# Side-chain swaps in a minibinder against a Balneolaceae Hpt domain-containing protein

The target was an Hpt domain-containing protein from Balneolaceae.

Target sequence: MLKLDLSYLEDITGGDAEVIQEMLILFIEDIPQQISEIKEAIQGNNLEEMASHAHKLKPTLQYVGLSEAYEIVKNLEQIGKSGEGKENVKELFQKLERNSEEFMPVLKSHASSLD

Starting binder sequence: GLEELRAFYLAKLERRLEEVAAEGPTTPEMLREARARMRHAFDKAFDMAVENAREDGGGEEEIIDRVLDYIPAVEPVVLEALHAIIRKLRRQAQ

Computed backbone of the complex, before any changes:
């Protein structure tokens, strides 16, 4: 079962539930957009752009404790920066997509519960 | 060093706070609270960036370079928190 760890987000907001909710709503909008940009970069064989979008997604995933997704995007970023390990990109991205199908409902449910 | 880097980016965020505050109704009390909360949020995010940079090892120069590379990804998150804080404070004042 996938579980959120909001301790970092709570630290940066001072535990303010209204601020946390607003940030979660923005993350819920941003995460699919960044994953789509990564997909497009991979399809266009633009590994630098892949790394850029993966880089932007890292703190969002870390703040909500999505450690598996965080490690996947960290690996994608490293591949795009170094050029080493390109053969793993498709598999890593497929894992990210599957992981997001699991974590997006969890994020949405949690954001709805903060009233 | 790292503390000079922290001070530099905090000053940058202070200027962003002033810009955001100027865009709508902001009392001195609201500005003081928003500044304190923004500073807290940035310090926590900066500490996280340093922790992440240290995990990969290396000397101080390599750690500073990694923090510099990480900050452009962290700033938007801190700015979103700032906007949310100011929106909340403005709602409470009405």
């Amino acid at each position: 079962m996938l579980k959120l760890d909001l301790s970092y987000l709570e630290d940066i907001t001072g535990g303010d539930a209204e601020v946390i909710q607003e940030m979660l709503i923005l993350f819920i909008e941003d995460i699919p957009q960044q994953i789509s940009e990564i997909k497009e970069a991979i399809q266009g064989n633009n590994l630098e752009e892949m790394a850029s979008h993966a880089h932007k997604l890292k703190p969002t995933l870390q703040y909500v404790g999505l450690s598996e997704a965080y490690e996947i995007v960290k690996n994608l970023e490293q591949i795009g920066k170094s050029g080493e390990g390109k053969e793993n990109v498709k598999e890593l991205f497929q894992k990210l997509e599957r992981n997001s199908e699991e974590f997006m409902p969890v994020l949405k449910s949690h954001a709805s519960s903060l009233d | 060093g790292l503390e000079e880097l922290r001070a530099f980016y905090l000053a940058k965020l202070e200027r962003r706070l002033e810009e955001v505050a100027a865009e709508g109704p902001t009392t001195p009390e609201m500005l003081r609270e928003a500044r304190a909360r923004m500073r807290h949020a940035f310090d926590k995010a900066f500490d996280m960036a340093v922790e992440n940079a240290r995990e990969d090892g290396g000397g101080e120069e390599e750690i500073i370079d990694r923090v510099l590379d990480y900050i452009p990804a962290v700033e938007p998150v801190v700015l979103e928190a700032l906007h949310a804080i100011i929106r909340k404070l403005r709602r409470q004042a009405q």

All structures were generated by a model, and all effects on binding were predicted from them rather than measured.

## 1. A81L

Binder A81, in helix 3, lay against target M23. Swapping it for leucine appeared to leave predicted affinity about where it was, so the starting design remained the parent sequence. L81 additionally reached target I12 and T13, but binder A84 and I85 lost contact with target V19, possibly cancelling the gain.

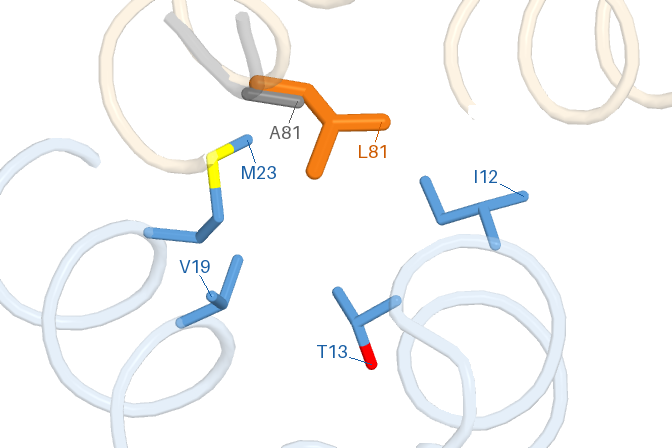
A81L with target I12, T13, V19 and M23 (old side chain gray, new side chain orange, target residues blue). Throughout, dashed lines are the polar contacts of just the one model drawn; a bond that most other predictions lack is treated as absent in the text.

## 2. D56H

Binder D56, in helix 2, only grazed target K74. Histidine here undermined the modelled interaction and was dropped. H56 was equally peripheral, while binder Y70 gained target P59 and binder A73 lost target H55. Removing a negative charge near the lysine may have cost some attraction.

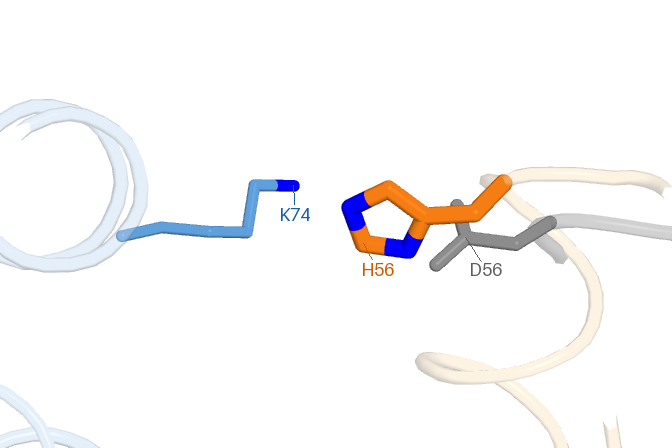
D56H beside target K74.

## 3. A73D

Binder A73, in helix 3, rested on target H55 and P59. Predicted binding deteriorated after the swap to aspartate, which was discarded. D73 met target K56 and P59 without forming a salt bridge, suggesting that its charge was poorly compensated in this close-fitting site.

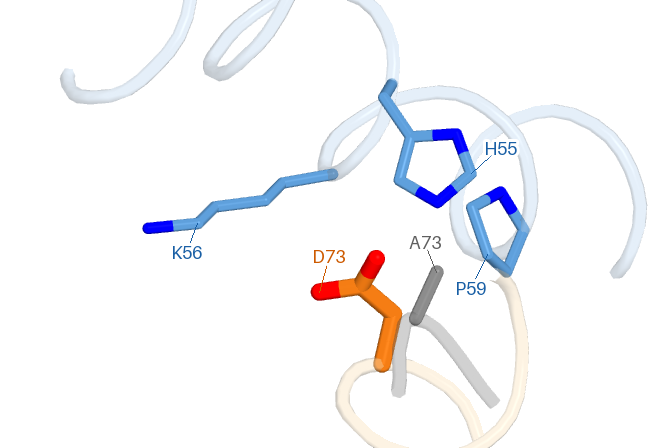
A73D with target H55, K56 and P59.

## 4. A41M and Y70D

Binder A41 (helix 2) touched target I12, while binder Y70 (helix 3) leaned on target K58 and hydrogen-bonded to Q62. With both swaps, the complex was expected to be about as stable as before, and neither was kept. M41 still touched I12, D70 traded the tyrosine's contacts for a salt bridge to K58, and binder A84 lost target V19. Gains and losses may have balanced.

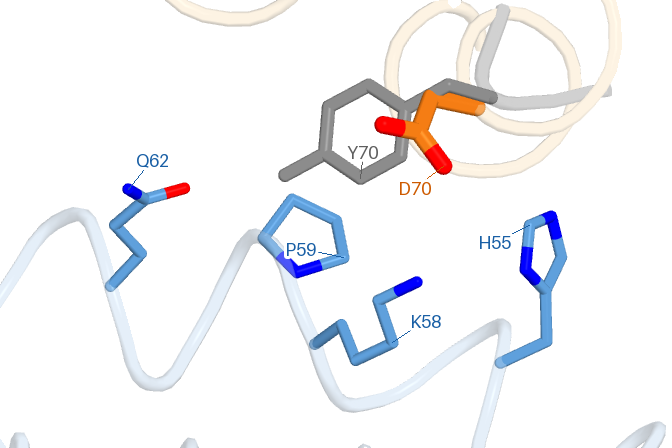
Y70D with target H55, K58, P59 and Q62.

## 5. R66N

Binder R66, in helix 3, had no persistent target contact. The asparagine variant was comparable to the parent sequence in computed binding and was not adopted. N66 merely brushed target H55 and K81. Binder H40 engaged target D11 and I12 more fully, perhaps offsetting losses that included the salt bridge from binder R37 to target D16.

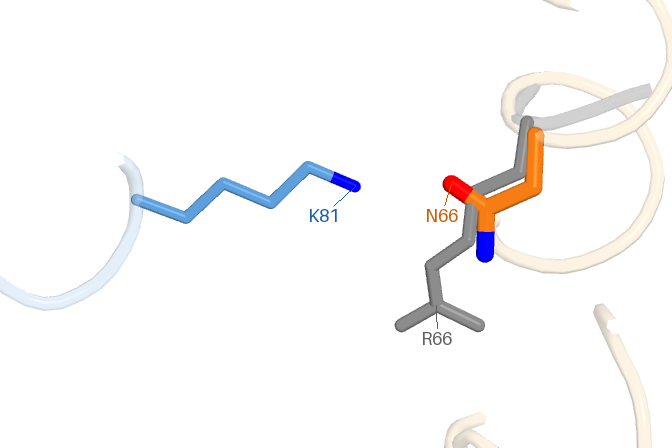
R66N near target K81, with the old binder superposed on the new pose.

## 6. E80D

Binder E80, in helix 3, sat against target L26. The swap to aspartate appeared to raise predicted affinity, and this variant became the parent sequence. D80 kept the L26 contact, and binder Y70 gained target P59. A shorter side chain of the same charge may have let the helix settle more comfortably.

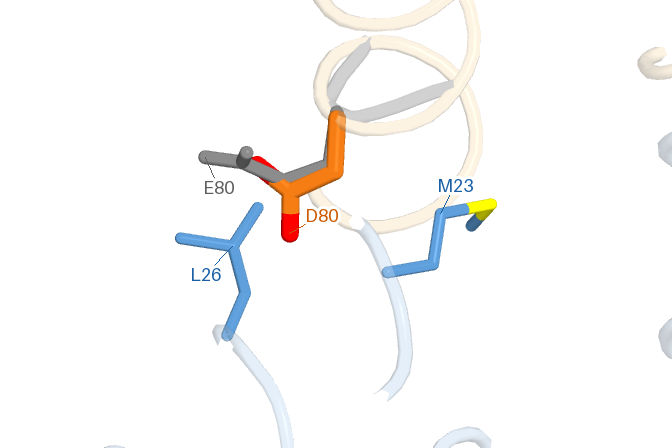
E80D with target M23 and L26.

## 7. A73S

Serine replaced binder A73, which contacted target H55 and P59. The modelled interaction was severely undermined, and the swap was rejected. S73 retained both neighbours, but binder Y70 and V74 lost target P59. The added hydroxyl probably disturbed the fit around the proline.

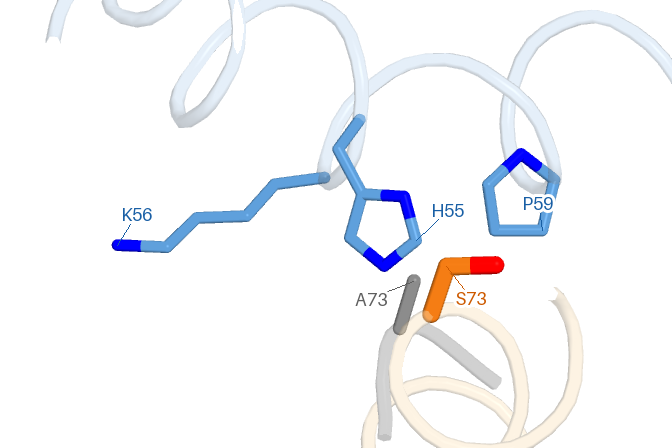
A73S with target H55, K56 and P59.

## 8. K88R

Binder K88, in helix 3, formed salt bridges with target D16 and E18. Predicted binding deteriorated sharply with arginine, so lysine stayed. R88 made the same contacts, which therefore did not explain the result. Conserving the charge was evidently not enough.

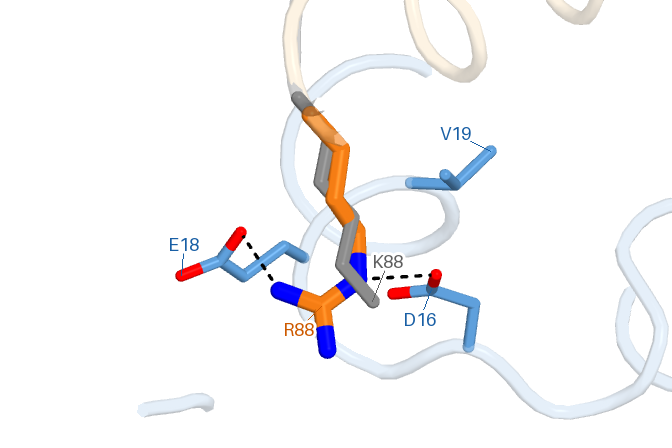
K88R with target D16, E18 and V19.

## 9. V67I and A73S

In binder helix 3, V67 lacked a stable target partner, whereas A73 touched target H55 and P59. With both swaps, the complex was predicted to be far less stable, and the pair was discarded. I67 stayed unengaged and S73 kept the alanine's neighbours, but binder Y70 lost target P59 and its hydrogen bond to Q62. A73S alone had been similarly damaging, making it the likelier cause.

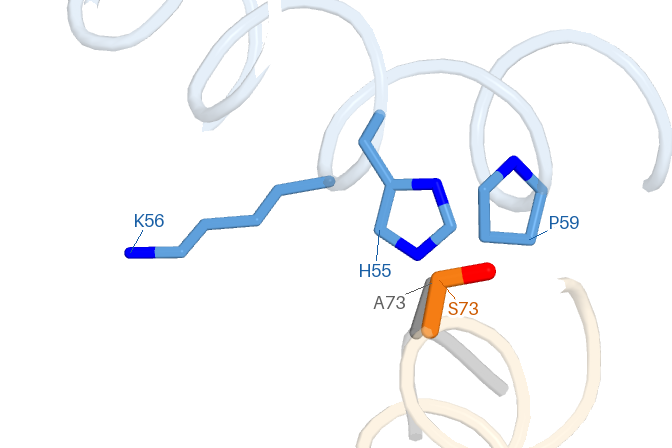
A73S in the double variant, with target H55, K56 and P59.

## 10. V74L

Binder V74, in helix 3, abutted target P59. The leucine variant was a much weaker predicted binder than the parent sequence and was set aside. L74 contacted target Y63 instead of P59, suggesting that the shorter, β-branched valine better fitted the space beside the proline.

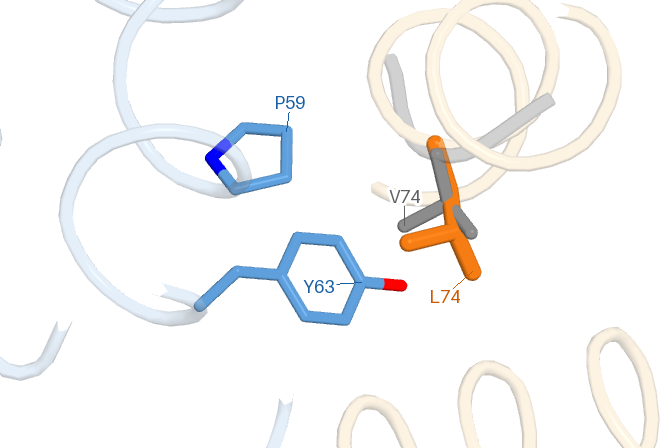
V74L with target P59 and Y63.

## 11. R91Y

Binder R91, in helix 3, formed salt bridges with target E18 and E22. The swap to tyrosine seemed to lower predicted affinity and was not kept. Y91 found no lasting partner, presumably because a neutral ring could not replace the charge pairing at this acidic patch.

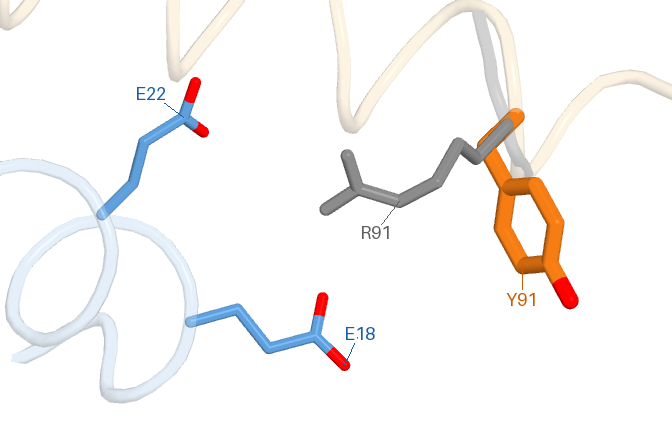
R91Y with target E18 and E22.

## 12. H40Y and A45F

In binder helix 2, H40 hydrogen-bonded to the backbone of target D11, and A45 skimmed target Y63. Together the swaps greatly undermined the computed interaction, and both were dropped. Y40 hydrogen-bonded to D11 and touched target I12, while F45 met I12 and Y63. However, binder R37, A41 and Y70 lost packing against target D16, I12 and P59, respectively. The added bulk may have shifted the helices, though neither swap could be blamed individually.

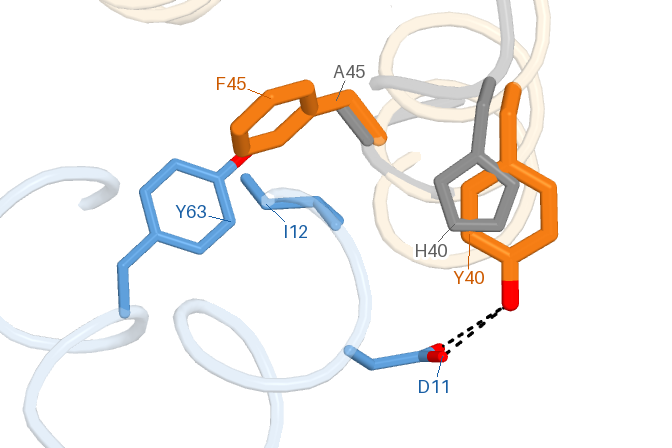
H40Y and A45F with target D11, I12 and Y63.

## 13. R37Q

Binder R37, in helix 2, formed a salt bridge with target D16 and a hydrogen bond to the backbone of target T13. Predicted binding declined with glutamine, and arginine was retained. Q37 only grazed target I12 and T13, probably lacking the reach and charge for the original contacts.

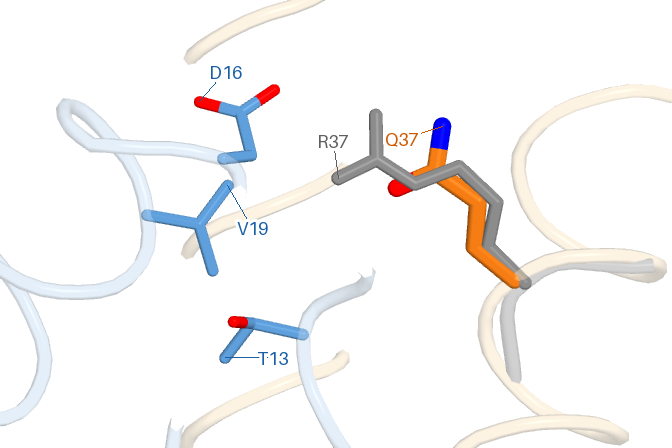
R37Q with target T13, D16 and V19.

## 14. R87V

Binder R87, in helix 3, made a salt bridge with target E22. With valine there, the complex was expected to be much less stable, and the swap was rejected. The variant could not be placed reliably on the target, so its contacts were unknown. Loss of the charge pair was a plausible cause.

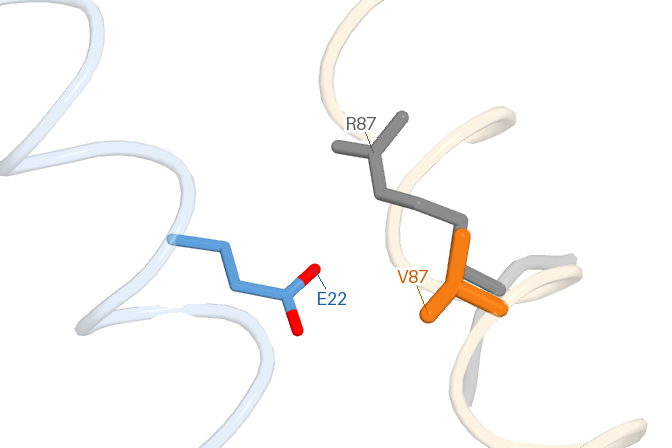
R87V with target E22.

## 15. D69S and A81G

Binder D69, in helix 3, hydrogen-bonded through its backbone to target H55 and paired with target K81, close to the like-charged E77. Binder A81 touched target M23. The double variant was a weaker predicted binder than the parent sequence and was discarded. S69 kept the backbone bond but lost the salt bridge, and G81 scarcely reached target V19 and M23. Either loss, or glycine's low helix propensity, could have been responsible.

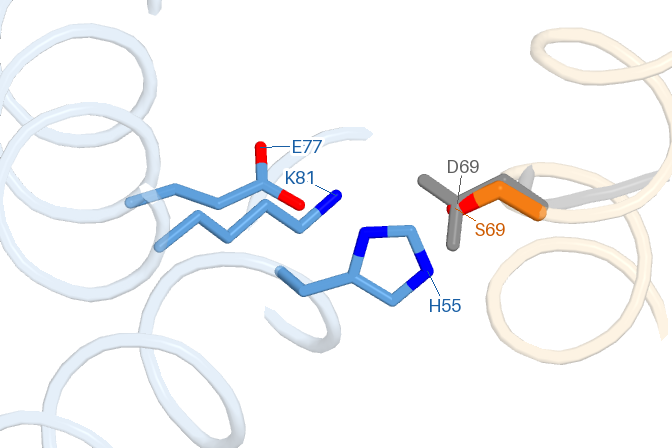
D69S with target H55, E77 and K81.

## 16. A45V and A81L

Binder A45 lightly touched target Y63, and binder A81 rested on target M23. The swaps appeared to increase predicted affinity, and both joined E80D in the parent sequence. V45 brushed target I12 and Y63, L81 kept M23, and binder D80 also reached M23, although binder Y70 lost target K58 and binder A84 lost target V19. Moderately larger aliphatic groups may have filled this hydrophobic surface better. A81L alone had been neutral, but in a different parent sequence, so neither swap could take sole credit.

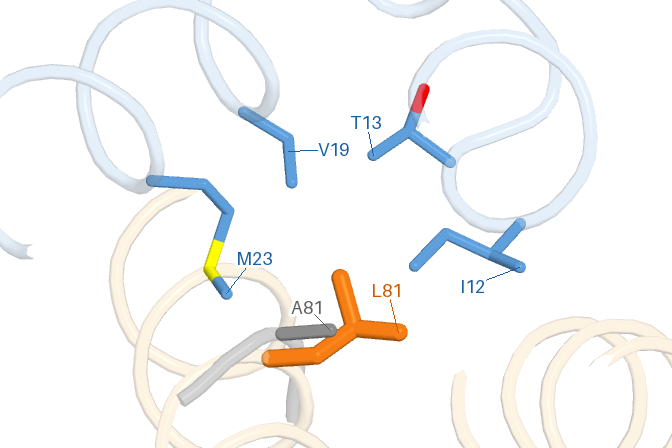
A81L with target I12, T13, V19 and M23.

## 17. A73S

In the updated parent sequence, binder A73 still lay against target H55 and P59. Serine undermined the modelled interaction and was not retained. S73 kept P59 and hydrogen-bonded to H55, while binder K88 lost its salt bridge to target E18. Even a new hydrogen bond apparently did not outweigh this site's preference for a small, nonpolar group.

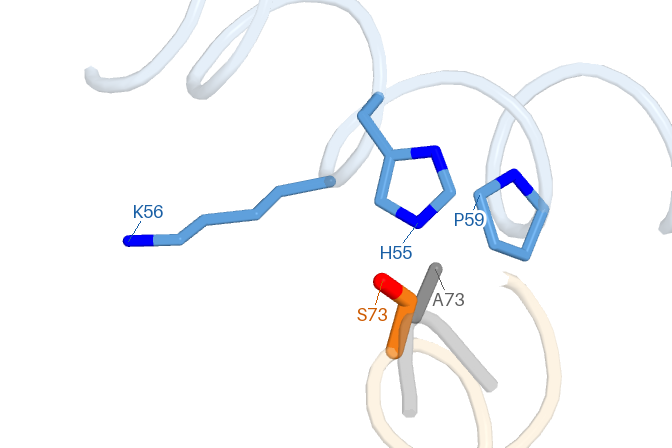
A73S beside target H55, K56 and P59.

## The final design and what the target favored

The best design carried A45V, E80D and A81L. Its predicted binding was far better than that of the starting design, and its interface was modelled with confidence.

Final sequence: GLEELRAFYLAKLERRLEEVAAEGPTTPEMLREARARMRHAFDKVFDMAVENAREDGGGEEEIIDRVLDYIPAVEPVVLDLLHAIIRKLRRQAQ

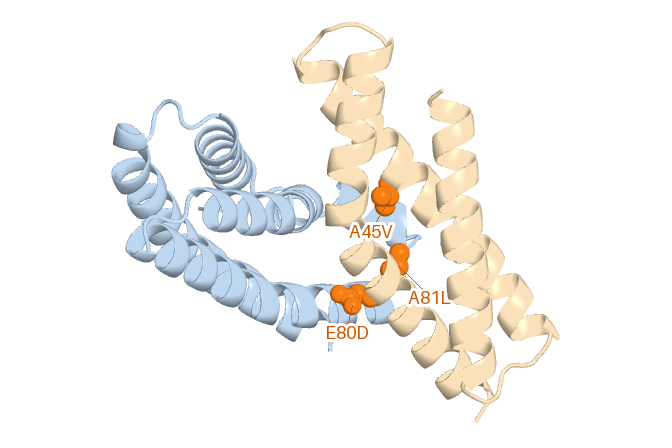
The final complex, with the target pale blue, the binder pale orange and side chains differing from the start as orange spheres.

The predictions favored a closely fitted, largely nonpolar centre on binder helix 3: alanine at 73 against target H55 and P59, and valine at 74 against P59. Binder V77, never varied, covered target F27 and Y63. Near target M23 and L26, aspartate was preferred to glutamate at binder position 80, and leucine at 81 was favored together with valine at 45.

Around this centre, the predictions favored positive side chains facing target D16, E18 and E22: arginine at binder positions 37, 87 and 91, and lysine rather than arginine at 88. Binder D56 and D69 paired with target K74 and K81, respectively, and binder N52 and Y70 hydrogen-bonded to target Q62.

The predictions argued against polar groups at binder position 73, leucine at 74, removal of these complementary charges, aromatic swaps at 40 and 45 together, and D69S combined with A81G.